Mutating an antibody Fv against the cyclin-dependent kinases regulatory subunit

The target is a eukaryotic cyclin-dependent kinases regulatory subunit: MSQQIIYSDKYSDDEFEYRHVILPKQLAKKLPARLLTETEWRALGVQQSPGWEHYERHDPEPHILLFRRALDHPYATKPPQKGTVAH

The starting Fv, numbered sequentially along each chain: VH: QVQLQESGAGLVKPSETLSLTCGVAGGSIIIAVLSWIRQPPGKGLEWIGEILSAVFTTYNPSLKSRVTISVDTSKSQFSLKLSSVTAADTAVYYCAREDPEFNPEDYKFYWGQGTLVTVSS VL: DIQMTQSPSILSASVGDRVTITCRASQSIGKMLAWYQQKPGKAPTLVIYDASNLYSGVPSRFSGTESGTEFTLTISSLQPDDFATYYCQQDTTSTDTFGQGTKLEIK

Predicted structure:
């Protein structure tokens, strides 16, 4: 029985697209209290295209990894801006 | 079914390096918490250290200067090296594996059978 | 460094008794506490994790509770198979520390 990582939908602002990734609680409690490198979060089983960075920690919920990627990155998808109504 | 088996020399001379390997059968060791624990004869359990996902190591501060834990994913093994041993390092050594899961029913924690290592001249 | 103080060191009890073993952390560890059972000559086995979660296959007579930095393992009706040594372990990101153990003996 393999663990399952949960990937959020994306949103953007003027510079970045964002998503968060949810890890199992037992895995997350072992993580260091710092931002993770790409090699490190890929080692945890997070699978996403190039250009994402772990940019912020929410210490009460260390199992939630907050990612952003520059909108000018070749892999950027340019999702709807947060709070913007799409037509 | 995951199974763990410790192996290595049962007798180590003082000042030398204790070296143990834990073979892991029945599952990938890449995304797991892999630990070493020891128990001196007639005494309690002492945590030595752990490695998460082959990348994140944490060691018992009292042993940190002498201990290395590493993973060989190609052999499904992880290892303990403890340098500069003395008689105080005589103990039964256990390997352990924790499989983190979202669902409590799927949470698994495995112990090896343990191996006695004696430090003696 | 987090110290775990376990009490009592030895507990004598009879089959059918309700028994309680206590573990106190030197500082807050949240719910990051496990209980293990060990029989002579055998590896430990997990009983309780995250302070109160019963590990798969463990009989329901075992339970764990916490209040602040005090953690309790309870066996509601002691069975012959339950005579063993019990260890608590804190499991934070800094270090893992075991209590000294409680030997549960037949009275």
């Amino acid at each position: 029985m393999s663990q399952q990582i949960i990937y959020s939908d994306k949103y953007s602002d003027d510079e970045f697209e964002y998503r968060h990734v949810i890890l199992p609680k037992q895995l997350a409690k072992k993580l260091p209290a710092r931002l993770l490198t790409e090699t490190e979060w890929r080692a945890l089983g997070v699978q996403q295209s190039p250009g994402w960075e772990h940019y912020e920690r929410h210490d009460p919920e260390p199992h939630i990894l907050l990612f952003r990627r520059a909108l000018d990155h070749p892999y950027a998808t340019k999702p709807p801006q947060k709070g913007t109504v799409a037509h | 079914q995951v199974q763990l088996q410790e192996s290595g020399a049962g007798l180590v001379k003082p000042s030398e390096t204790l070296s143990l390997t834990c073979g892991v059968a029945g599952g990938s060791i890449i995304i797991a918490v892999l630990s070493w624990i020891r128990q001196p004869p007639g005494k309690g359990l002492e945590w030595i250290g752990e490695i998460l996902s082959a990348v994140f190591t944490t060691y018992n501060p009292s042993l940190k200067s002498r201990v290395t834990i590493s993973v060989d994913t190609s052999k499904s093994q992880f290892s303990l090296k403890l340098s500069s041993v003395t008689a105080a390092d005589t103990a039964v050594y256990y390997c352990a594996r924790e499989d983190p899961e979202f669902n409590p029913e799927d949470y698994k924690f495995y112990w090896g059978q343990g191996t006695l290592v004696t430090v003696s001249s | 460094d987090i110290q775990m103080t376990q009490s009592p060191s030895i507990l004598s009890a009879s089959v059918g008794d309700r028994v309680t073993i206590t573990c106190r952390a030197s500082q807050s560890i949240g719910k990051m506490l496990a209980w293990y059972q060990q029989k002579p000559g055998k590896a430990p086995t997990l009983v309780i994790y995250d302070a109160s979660n019963l590990y798969s296959g463990v009989p329901s007579r075992f339970s764990g509770t916490e209040s602040g930095t005090e953690f309790t393992l309870t066996i509601s009706s002691l069975q012959p198979d339950d005579f063993a040594t019990y260890y608590c372990q804190q499991d934070t990101t800094s270090t893992d520390t075991f209590g000294q153990g409680t030997k549960l003996e037949i009275k």

All structures and binding outcomes here are computed predictions, not measurements.

With VH Y107Q, the binder likely ranks far below the starting design, which remains the current lead. VH Tyr107 in CDR-H3 rests against target Gln26, whereas the glutamine cannot be placed reliably. The broad ring may give support that a flexible amide cannot.

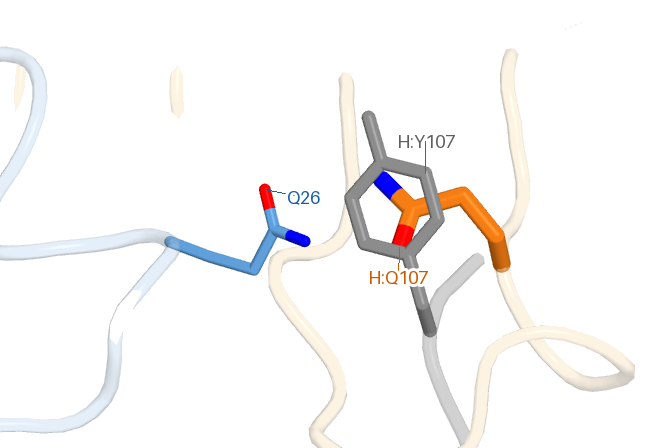
VH Y107Q beside target Gln26, with the old side chain in gray, the new one in orange and the target in blue. These views use one predicted model apiece and draw its polar contacts as dashes; the text goes by what most predictions agree on, which may be fewer bonds.

Mutant VH I31L has higher predicted affinity than the current lead and replaces it. At this CDR-H1 position, isoleucine touches only target Leu44, while leucine spans target Leu27 and Leu44, both on helices. Moving the branch one carbon outward probably lets it cover more of this hydrophobic patch. VH Pro100 also picks up target Pro24.

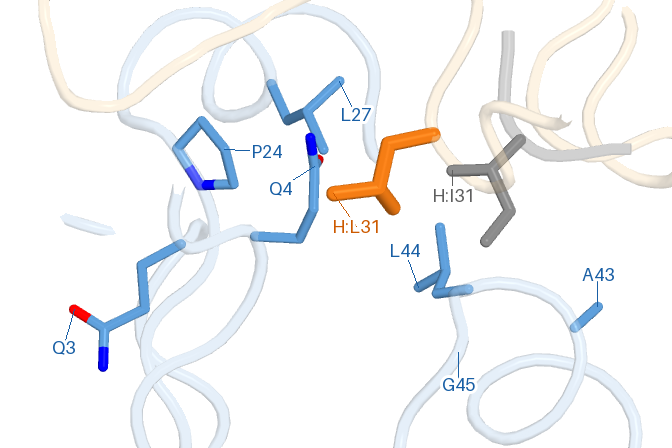
VH I31L with target Pro24, Leu27 and Leu44.

Here's what VH L31V does to this binder: it lowers predicted affinity. Valine still meets target Leu27 and Leu44 and even adds a backbone hydrogen bond to target Gln3, but VH Pro100 loses target Pro24 and VH Glu101 loses its backbone hydrogen bond to target Gln26. Both valine and isoleucine branch at the beta carbon, a shape that seems to fit less well here.

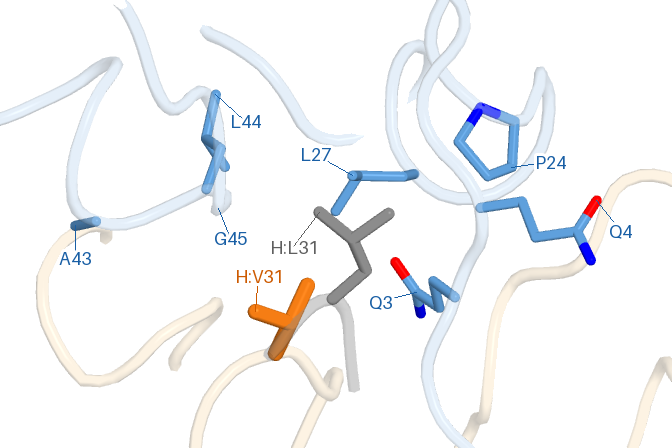
VH L31V with target Gln3, Leu27 and Leu44.

With VL M32D, the binder likely ranks below the current lead. VL Met32 in CDR-L1 lies against target Lys29, and aspartate turns that contact into a salt bridge. Meanwhile VH Pro100 and VH Tyr107 lose their packing against target Pro24 and Gln26, respectively. Charged groups must shed water to pair, so the bridge may not repay the lost packing.

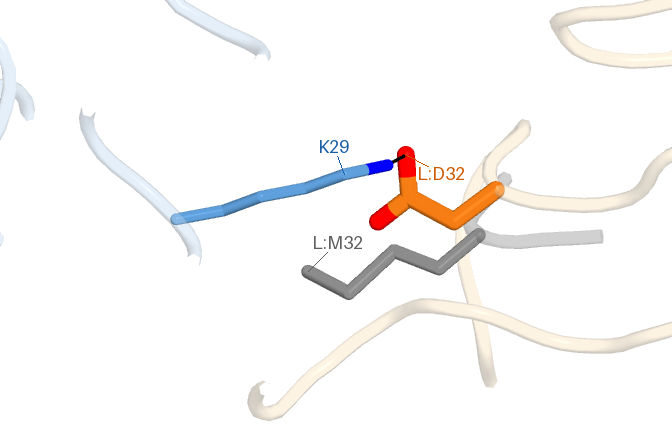
VL M32D beside target Lys29.

Mutant VH V33N has far lower predicted affinity than the current lead. VH Val33 in CDR-H1 sits against target Lys30, while the asparagine's placement is uncertain. Lysine has a long hydrocarbon stem beneath its charge, which plausibly prefers a small nonpolar neighbor to an amide.

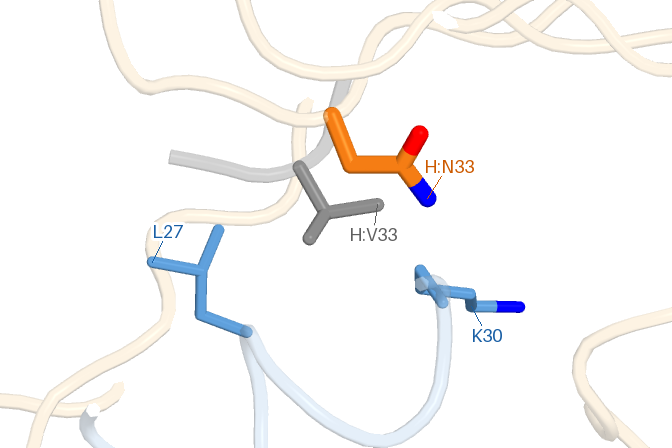
VH V33N with target Leu27 and Lys30.

Here's what VH A32K does: it raises predicted affinity, making VH I31L+A32K the current lead. Alanine at this CDR-H1 position has no consistent target contact, and lysine only grazes target Gln4, so direct contact explains little. The benefit may be indirect, since VH Leu31 gains target Leu23 and VH Leu52 gains target Lys30.

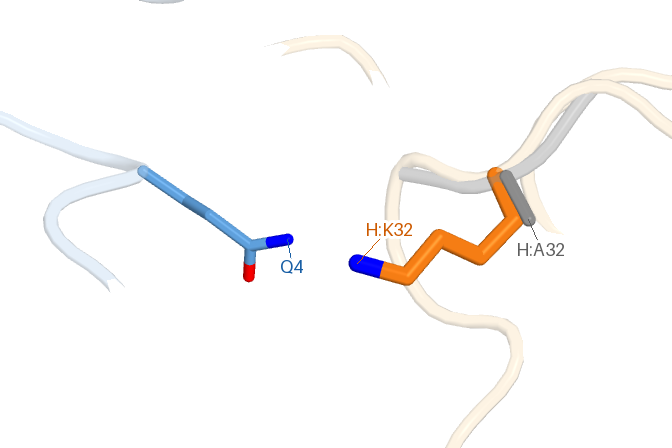
VH A32K near target Gln4.

With VH L31Y, the binder likely ranks far below the current lead. VH Leu31 by now contacts target Gln4, Ile5, Leu23, Leu27 and Leu44. Tyrosine keeps only the last of these and otherwise lies against target Gln3, Ala43 and Gly45. The ring appears too bulky for the hydrophobic spot that leucine fills.

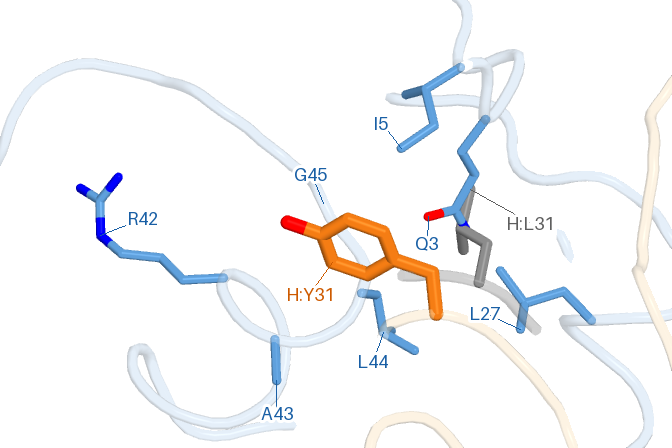
VH L31Y with target Gln3, Ile5, Leu27, Ala43, Leu44 and Gly45.

Mutant VL T93V has predicted affinity similar to the current lead's and is not carried forward. Both residues touch target Lys29 from CDR-L3, and valine adds a hydrogen bond between its backbone and that lysine's. The side chains are nearly the same shape, and the threonine hydroxyl seems to contribute little.

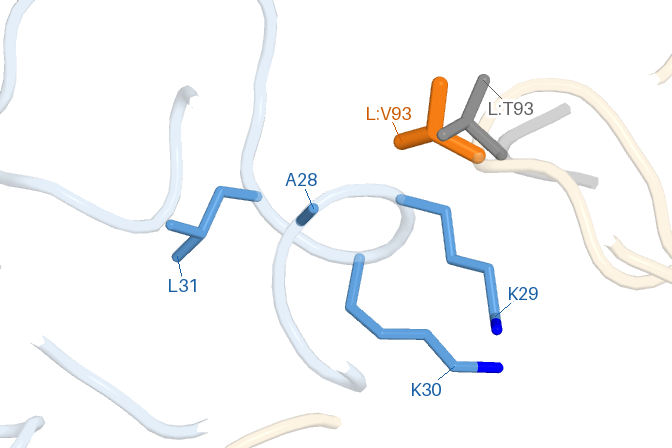
VL T93V with target Lys29 and Lys30.

Here's what VH F56I does to this binder: it lowers expected affinity. VH Phe56 in CDR-H2 covers target Pro32, Leu36, Glu40 and Leu44. Isoleucine no longer reaches target Leu36, and VH Leu31 loses target Gln4, Ile5 and Leu23. The smaller side chain may both cover less surface and shift how the neighboring loop sits.

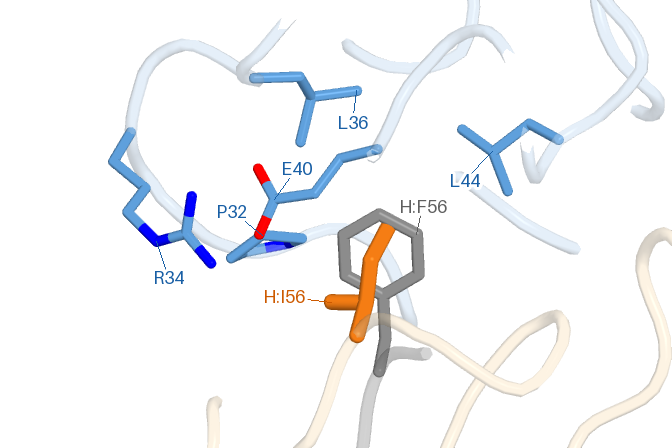
VH F56I with target Pro32, Leu36, Glu40 and Leu44.

With VH F56N, the binder likely ranks alongside the current lead, which keeps its phenylalanine. Of the ring's partners, asparagine retains only target Pro32, but it hydrogen bonds to the backbone of target Lys30. Next door, VH Val55 picks up target Pro32, Glu40 and Leu44. The new bond and the neighbor's packing together probably make up for the ring.

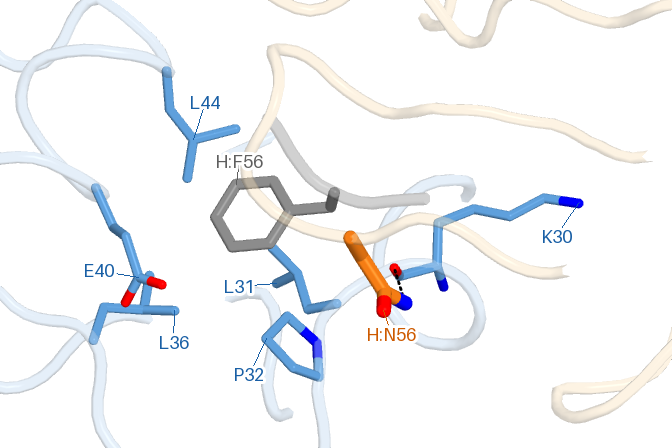
VH F56N with target Lys30, Pro32, Glu40 and Leu44.

Mutant VH F56L has lower predicted affinity than the current lead. Like isoleucine, leucine keeps target Pro32, Glu40 and Leu44 but misses target Leu36. Hydrophobicity alone seems insufficient here, as these aliphatic residues offer neither phenylalanine's reach nor asparagine's hydrogen bond.

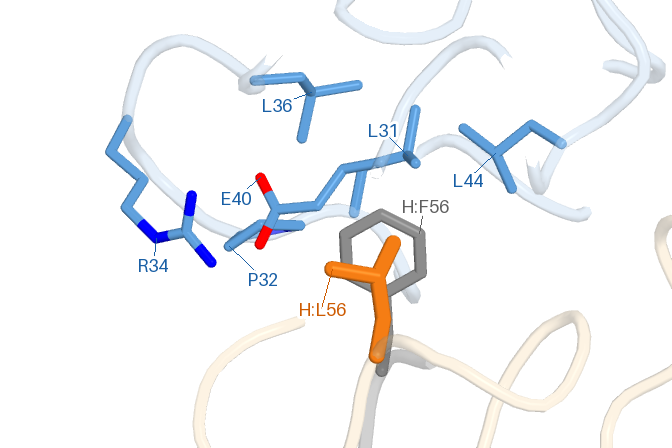
VH F56L with target Pro32, Leu36, Glu40 and Leu44.

Here's what VH E98F does: it raises predicted affinity, and the mutation joins the current lead. VH Glu98 in CDR-H3 only brushes target Gln26 and Lys30. Phenylalanine settles against target Gln26, to which VH Tyr107 now also hydrogen bonds. Trading a poorly engaged charge for a packing surface probably explains the gain, which comes even though VL Asp91 and VL Thr93 let go of target Lys29.

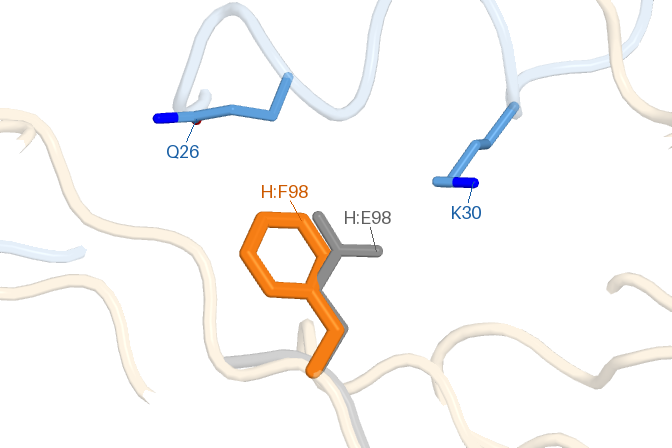
VH E98F with target Gln26 and Lys30.

With VH K32N, the binder likely ranks below the current lead. Lysine's glancing contact with target Gln4 disappears, and asparagine finds no lasting partner. Nearby, VH Ile30 loses target Leu44, VH Leu31 loses target Leu23, and VH Ser53 loses its hydrogen bond to the backbone of target Ala43. As the comparison with alanine suggests, lysine may help by positioning its neighbors.

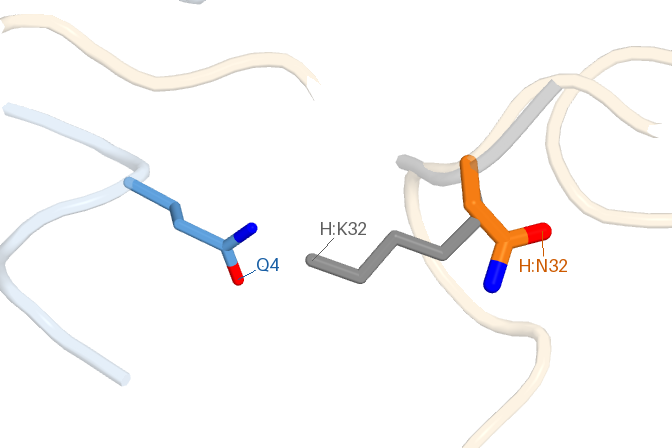
VH K32N near target Gln4.

Mutant VH L31F has far lower predicted affinity than the current lead. Phenylalanine touches just target Leu44 and Gly45, giving up leucine's contacts with target Gln4, Ile5, Leu23 and Leu27. Tyrosine behaves much the same way, which points to the ring itself, rather than the hydroxyl, as the problem.

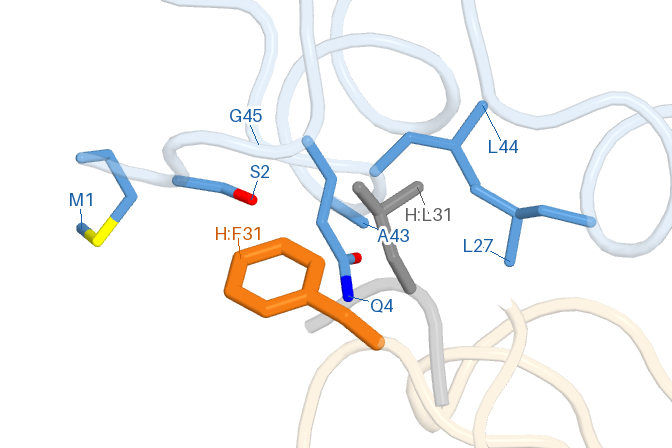
VH L31F with target Gln4, Leu27, Leu44 and Gly45.

Here's what VH P100Q does to this binder: it sharply lowers predicted affinity. VH Pro100 in CDR-H3 nestles against target Pro24, Gln26 and Leu27. Glutamine keeps the latter two but loses target Pro24, and VH Phe98 comes away from target Gln26. Proline restricts the backbone, so it probably shapes the loop as well as supplying a compact nonpolar surface.

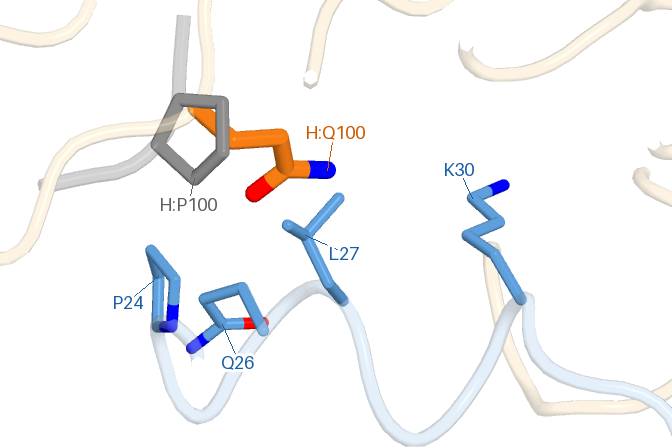
VH P100Q with target Pro24, Gln26 and Leu27.

The best design of the series is VH I31L+A32K+E98F, with VL unchanged. It is predicted to bind far better than the start, and its interface is modelled with confidence.

Its sequence: VH: QVQLQESGAGLVKPSETLSLTCGVAGGSIILKVLSWIRQPPGKGLEWIGEILSAVFTTYNPSLKSRVTISVDTSKSQFSLKLSSVTAADTAVYYCARFDPEFNPEDYKFYWGQGTLVTVSS VL: DIQMTQSPSILSASVGDRVTITCRASQSIGKMLAWYQQKPGKAPTLVIYDASNLYSGVPSRFSGTESGTEFTLTISSLQPDDFATYYCQQDTTSTDTFGQGTKLEIK

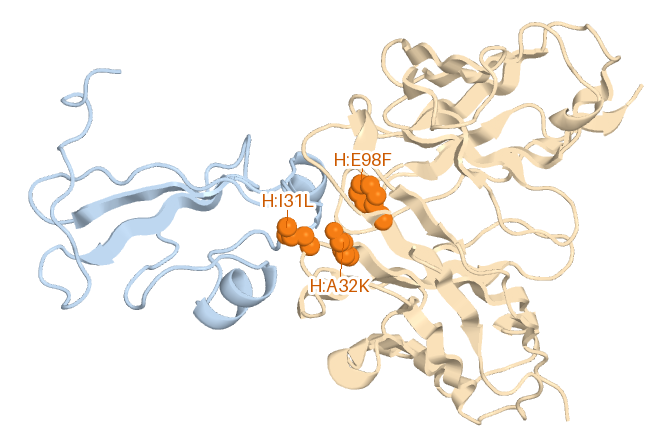
The final complex, with the target in pale blue, the binder in pale orange and the side chains of VH I31L+A32K+E98F as orange spheres.

For this target, the predictions favor a largely nonpolar interface carried by VH. At VH position 31 they prefer leucine, which reaches target Leu23, Leu27 and Leu44, with lysine beside it at VH position 32 in an apparently supporting role. In CDR-H3 they favor VH Pro100, plus the aromatic VH Phe98 and VH Tyr107 against target Gln26. VH Phe102 also lies across target Gln3 to Ile6 and Ile22 to Pro24, though no mutant tests it.

Target Lys30 is held by packing from VH Val33 and VH Leu52 and by salt bridges from VH Glu50 and VL Asp91, of which only the valine is tested. At VH position 56, either a phenylalanine that reaches target Leu36 or an asparagine that bonds to the target backbone is predicted to serve.

The predictions argue most strongly against aromatic rings at VH position 31 and against amide side chains in place of VH Val33, VH Pro100 or VH Tyr107. They also disfavor beta-branched residues at VH position 31, alanine or asparagine at VH position 32, leucine or isoleucine at VH position 56, and trading VL Met32 for an aspartate that pairs with target Lys29.